Student: The target is an HPt domain-containing protein from Eubacteriales: MDDFERIFEAYGADYQVTLGRFMGNRKMYMKFLGMLFQDENLSKLGDALEQGDMTSAFEAAHTLKGVTGNMGLTPLYDAVCTIVEPLRTGEDREDYTKMYEDVCRQFKRAEKLRADLAEISE

The starting binder is an antibody Fv, numbered sequentially along each chain: VH: QVQLVQSGAEVKKPGSSVKVSCKASGYTFTSYGISWVRQAPGQGLEYLGIIYPKLDAANYNEKFKGRVTITADKSTSTAYMELSSLRSEDTAVYYCARGEFSFSEPDYDLDVWGQGTMVTVSS VL: DVVMTQSPLSLPVTLGQPASISCRSSQSLSDGVANNLLYWFQQRPGQSPRRLIYEASNRDSGVPDRFSGSGSGTDFTLKISRVEAEDVGVYYCMQGFEGPPTFGQGTKLEIK

The predicted pose of the binder on its target:
Amino acid sequence: MDDFERIFEAYGADYQVTLGRFMGNRKMYMKFLGMLFQDENLSKLGDALEQGDMTSAFEAAHTLKGVTGNMGLTPLYDAVCTIVEPLRTGEDREDYTKMYEDVCRQFKRAEKLRADLAEISE
Amino acid sequence: QVQLVQSGAEVKKPGSSVKVSCKASGYTFTSYGISWVRQAPGQGLEYLGIIYPKLDAANYNEKFKGRVTITADKSTSTAYMELSSLRSEDTAVYYCARGEFSFSEPDYDLDVWGQGTMVTVSS
Amino acid sequence: DVVMTQSPLSLPVTLGQPASISCRSSQSLSDGVANNLLYWFQQRPGQSPRRLIYEASNRDSGVPDRFSGSGSGTDFTLKISRVEAEDVGVYYCMQGFEGPPTFGQGTKLEIK
């Protein structure tokens, strides 16, 4: 198990399953991972929740769920799943802000993963 | 209408190379990956690799890595597949096919196919 | 690579009768949410493959409703409720879960 695999697994993700989706191509994986952090759906989710726009909030969260799931980012994926389900039905909740803060925290962890993997891939 | 139009049939000698083109029209070229799949006469389908024009990046089936090069020219909406060190078992129809480029999944869904290009390798 | 196994490999059918094609994968094709990354293609004689079904059960635009896909995990089925003459050809399943995508051996459907 080399450093890339160790760092990836230490984050809480399954290396074999995830990289198998990309034919084992780490460079390709890193390109897709970089696109996640240029994506606007995290900020769109936050804005929609602040405005009480549950339809827009669900659309943004649902897109994040798909992306984070296919990138194998299990801790982040799980946080996104937690907020997606009440948003799917438009449930009125007092804890959306706390759920969003958890998603943001996990996004920062995933960004650190990307940076660590990028450093050893040089 | 969405269309993938491939270059014409090729006859090649063993040890040489072939380059097949795939011109896309009727959609936003950078919104889709272009995959290459081959079919030997009377045989099934075999995946070669994919180009993501938006990323300017390709990924290859390991079986063909080192012999296949897949590229794209965004200005002409054209993808290319080049196969080198040709052998008689490389005789096949070569297809390009597109899949929707998405953050949420790798683009292996192959929704539109080109007409195919017959490549015959014989001495 | 994921091995895709189709059954039967040859399928003679009487016009108007149902047909069923099985596809089994060597590992689960579920993405863990709701999707099974399994695809069905039809190749008519002398033509390019045409996608019929995406993500196990979703029919492409323009595909007749007599075609349906079902299954999950490792076992998938393509059904034709009433076979018509234009259905002659070879049918392939393909997994898109793990790269490289891999195809079943093909099922040749013909009118007996």

Where do they meet?

Tutor: On a mostly helical surface. Heavy CDR2 covers target M28, K31, F32 and M35, heavy CDR3 reaches target R21, F22, V67 and N70, and light CDR3 lies against target G20 and M23. All structures and outcomes here are computed predictions, not measurements.

Student: The first trial is light P100->Y. That CDR3 proline rests on target M23. What happens?

Tutor: It ranks far worse, and the start remains the working design. No reliable pose emerges, possibly because tyrosine needs more room than this spot offers.

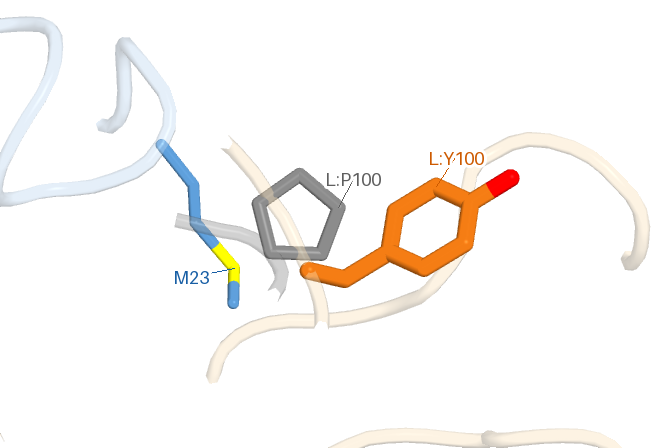
Light P100->Y beside target M23, with the old side chain gray, the new one orange and the target blue. Only one of the repeated predictions is pictured each time, with dashes for its possible hydrogen bonds; a bond that most other predictions lack is treated as absent in the text.

Student: What about light E98->M, where the glutamate lies against target G20?

Tutor: That ranks far better and becomes the working design. Methionine keeps the G20 contact, and light F97 now meets target R21. Glycine leaves the helix surface exposed, and an uncharged side chain probably covers it more easily than a carboxylate that must shed water.

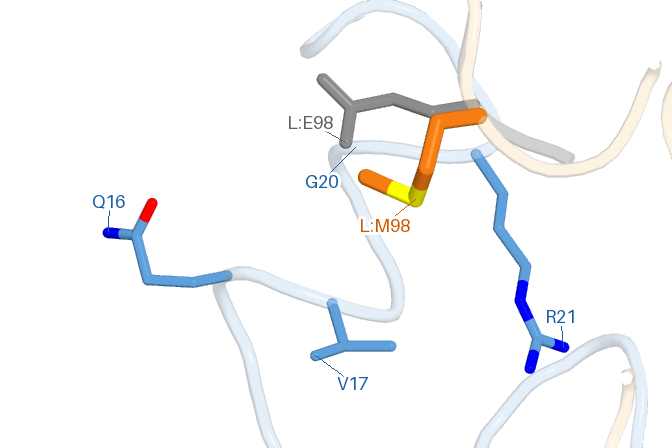
Light E98->M with target Q16, V17, G20 and R21.

Student: Next is heavy N59->D + light G99->A. The asparagine hydrogen-bonds to target N25 and the F22 backbone, while the glycine bonds backbone to backbone with target G20.

Tutor: The pair ranks far worse, with no dependable pose. Aspartate lacks asparagine's hydrogen-bond donor, and alanine's methyl could crowd the close backbone approach. Either might be responsible.

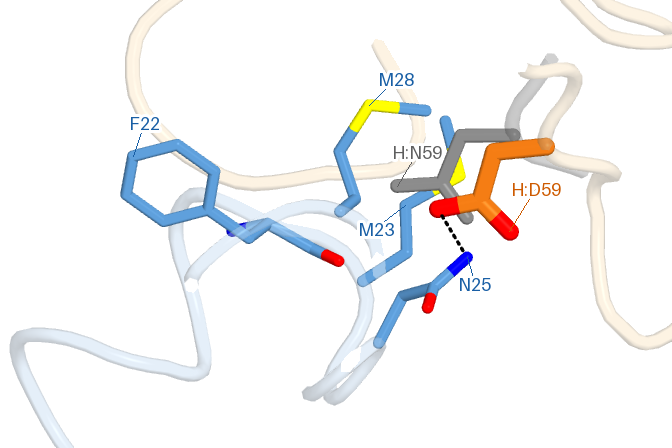
Heavy N59->D with target F22, M23, N25 and M28.

Student: And heavy F101->T, in CDR3? The ring touches target F32 and M35.

Tutor: It ranks about the same, so the working design keeps phenylalanine. Threonine retains F32 but loses M35, while light V33 picks up target G69. The full ring seems dispensable here.

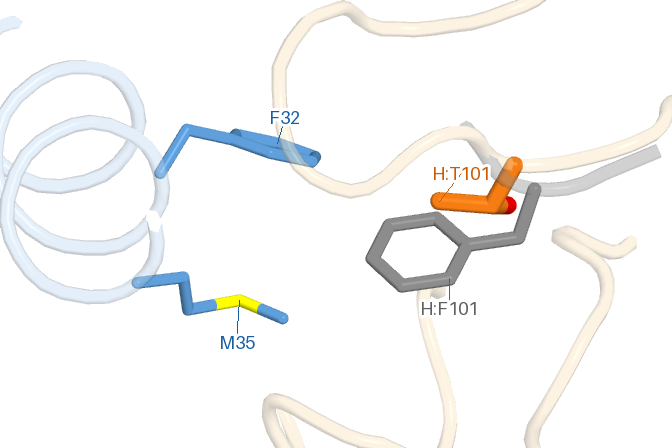
Heavy F101->T with target F32 and M35.

Student: How does light G32->S + light G99->A fare? These glycines make backbone hydrogen bonds to target Y77 and G20, respectively.

Tutor: Far worse, and the binder cannot be placed with confidence. Both trials containing light G99->A have now fallen sharply, which casts suspicion on that replacement without isolating it.

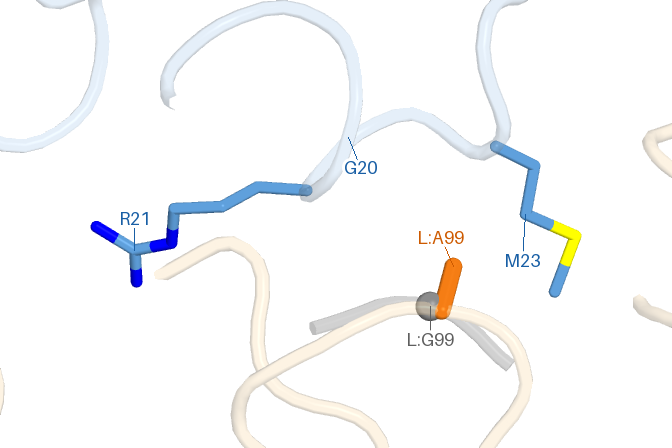
Light G99->A with target G20, R21 and M23.

Student: Take heavy A57->S + light M98->E. The alanine sits against target M28 and K31, and the methionine against G20.

Tutor: This ranks far worse and gives no trustworthy pose. Restoring glutamate undoes the earlier gain and probably explains much of the drop, though a polar serine beside target M28 may add to it.

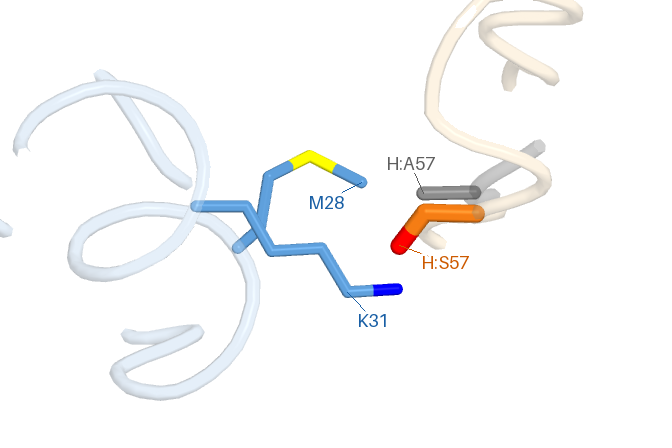
Heavy A57->S with target M28 and K31.

Student: What of heavy N59->Q + light G32->P? The asparagine bonds to target F22 and N25 and touches M23 and M28; the glycine bonds to Y77.

Tutor: It ranks worse. Glutamine still touches M23 and M28 but loses both hydrogen bonds, perhaps because its extra carbon misplaces the amide. Proline loses the Y77 bond and only grazes target R21 and Y77. The two costs cannot be separated.

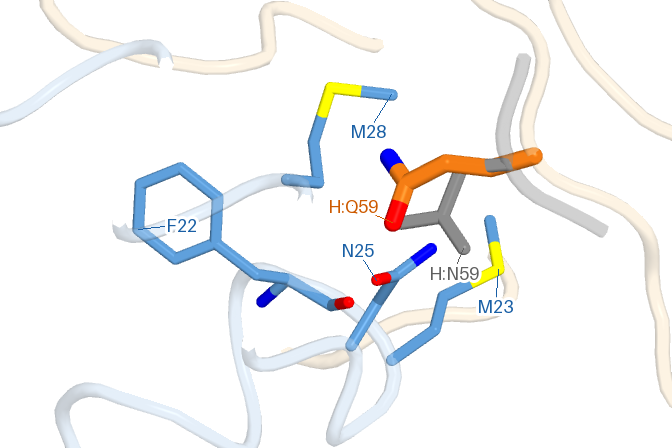
Heavy N59->Q with target F22, M23, N25 and M28.

Student: Then comes light D31->E + light P100->I. The aspartate just brushes target R21, and the proline contacts M23.

Tutor: The variant ranks far worse, with its pose unresolved. Given the tyrosine result, I suspect the loss of proline, although the glutamate may contribute.

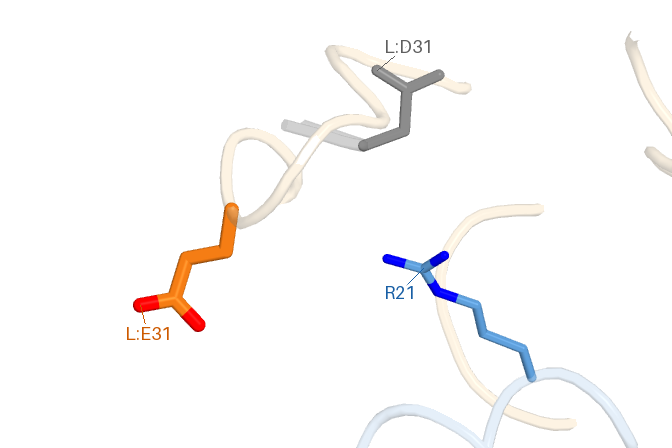
Light D31->E near target R21, with the variant laid onto the earlier design's pose.

Student: And light F97->D + light M98->W? The old residues cover target R21 and G20.

Tutor: Far worse again, leaving no reliable contacts to read. Aspartate might seem a natural partner for arginine, but it removes the ring that lay against it. Tryptophan may also be too bulky over G20.

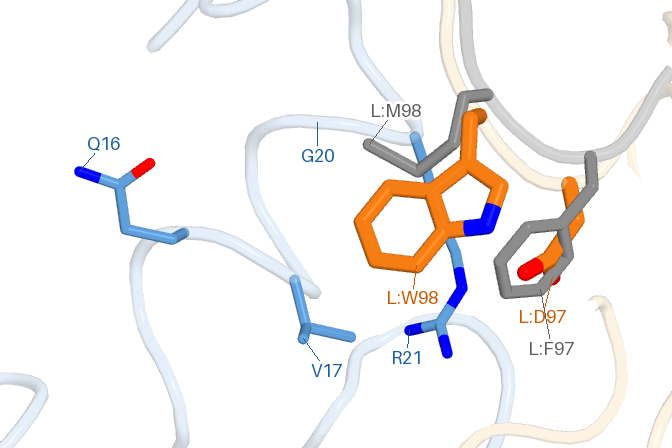
Light F97->D + light M98->W with target Q16, V17, G20 and R21.

Student: In CDR2, there is heavy K54->I + heavy L55->Y. Both old residues touch target M35, and the leucine also meets F32.

Tutor: Together they rank far worse. Isoleucine makes no consistent target contact, while tyrosine still meets F32 and M35. The lost contact or the larger, more polar ring could matter, but the contacts hardly explain so large a drop.

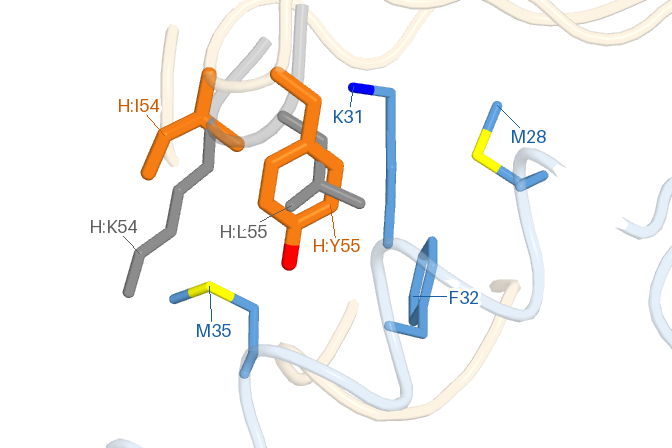
Heavy K54->I + heavy L55->Y with target M28, K31, F32 and M35.

Student: How about heavy F103->L + light D31->Y? The phenylalanine contacts target M35, L36, D39 and V67, and the aspartate skims R21.

Tutor: This ranks better, and both replacements join the working design. Leucine sits against target F32, M35 and V67, with a backbone hydrogen bond to N70. Tyrosine reaches target V17, and heavy S104 gains G66. Leucine may let its loop settle while tyrosine covers nonpolar surface, but neither can take sole credit.

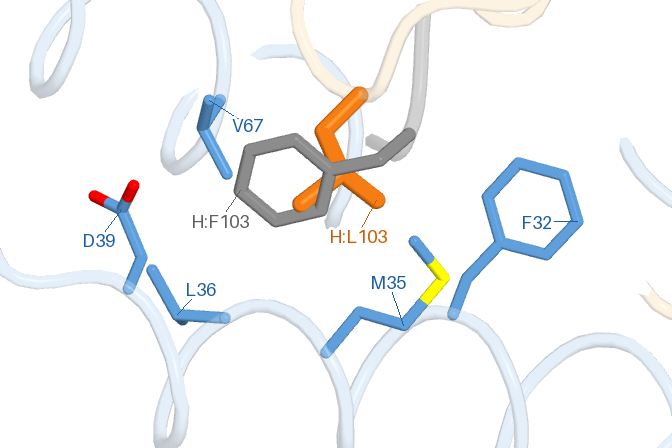
Heavy F103->L with target F32, M35, L36, D39 and V67.

Student: Next is heavy A57->V + light M98->I. Alanine touches target M28 and K31, and methionine touches G20.

Tutor: That ranks far worse. Those contacts persist, and heavy L55 even gains a backbone hydrogen bond to target K31, so the contacts do not explain it. Both new side chains branch close to the backbone, which might fit poorly at either site.

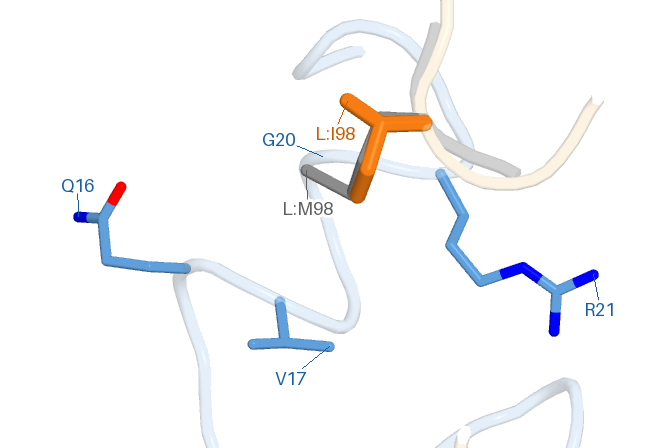
Light M98->I with target Q16, V17, G20 and R21.

Student: What does light P100->A do at the proline against target M23?

Tutor: It ranks worse. Alanine still touches M23, but light F97 loses target R21, and light V33 loses K65. Heavy S104 gains target V67 while losing its bond to N70. Since smaller and larger residues both fall short, proline probably helps by shaping the loop.

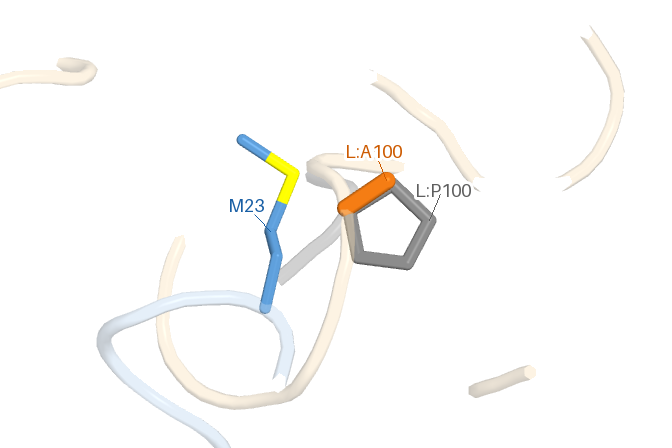
Light P100->A with target M23.

Student: And heavy A57->M + heavy D107->L? The alanine meets target M28 and K31, while the aspartate has no stable target contact.

Tutor: The pair ranks better and is carried forward. Methionine keeps M28 and K31 and extends to target K27; leucine lies on target R21 and F22. Heavy E105 takes over the backbone bond to target N70 from heavy S104, light Y31 gains target G72, and heavy P106 loses F32 and N70. Added nonpolar packing is a plausible cause, though each replacement's share is unknown.

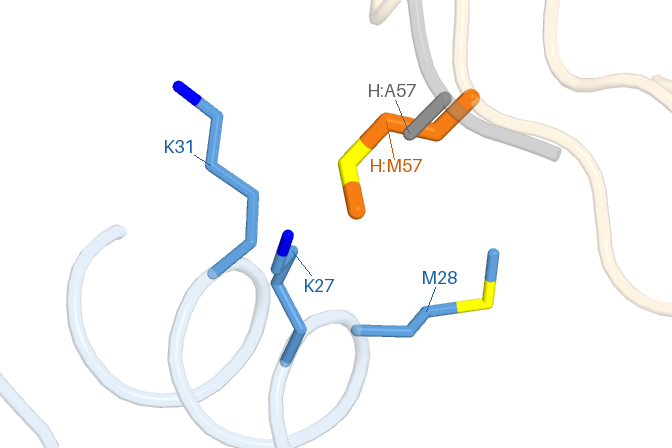
Heavy A57->M with target K27, M28 and K31.

Student: Which design ranks best overall?

Tutor: The one carrying heavy A57->M + heavy F103->L + heavy D107->L + light D31->Y + light E98->M. It ranks far better than the start and has a confidently predicted interface: VH: QVQLVQSGAEVKKPGSSVKVSCKASGYTFTSYGISWVRQAPGQGLEYLGIIYPKLDMANYNEKFKGRVTITADKSTSTAYMELSSLRSEDTAVYYCARGEFSLSEPLYDLDVWGQGTMVTVSS VL: DVVMTQSPLSLPVTLGQPASISCRSSQSLSYGVANNLLYWFQQRPGQSPRRLIYEASNRDSGVPDRFSGSGSGTDFTLKISRVEAEDVGVYYCMQGFMGPPTFGQGTKLEIK

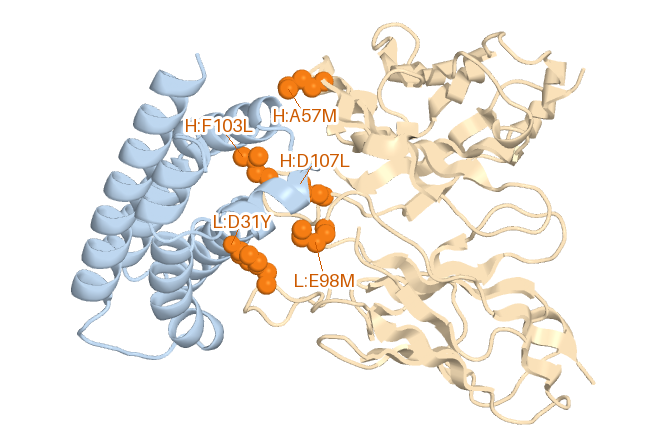
The final complex, with the target pale blue, the binder pale orange and side chains that differ from the start as orange spheres.

Student: So what does this target want from a binder?

Tutor: Along target V17 to M23, the predictions favor a light CDR3 with phenylalanine at 97, methionine at 98, glycine at 99 and proline at 100. The evidence is clearest at 98 and 100, where single replacements isolate the effect.

Paired replacements suggest keeping asparagine at heavy 59 for its hydrogen bonds, and leucine at heavy 55 and 103 against target F32 and M35. They also favor methionine at heavy 57, leucine at heavy 107 and tyrosine at light 31. Heavy 101 accepts phenylalanine or threonine.

The predictions disfavor glutamate at light 98 and replacing light P100. With less certainty, they also disfavor enlarging light G99, or putting branched or very bulky residues at light 98. Nonpolar coverage appears to help where the side chain's shape fits and the loops keep their form.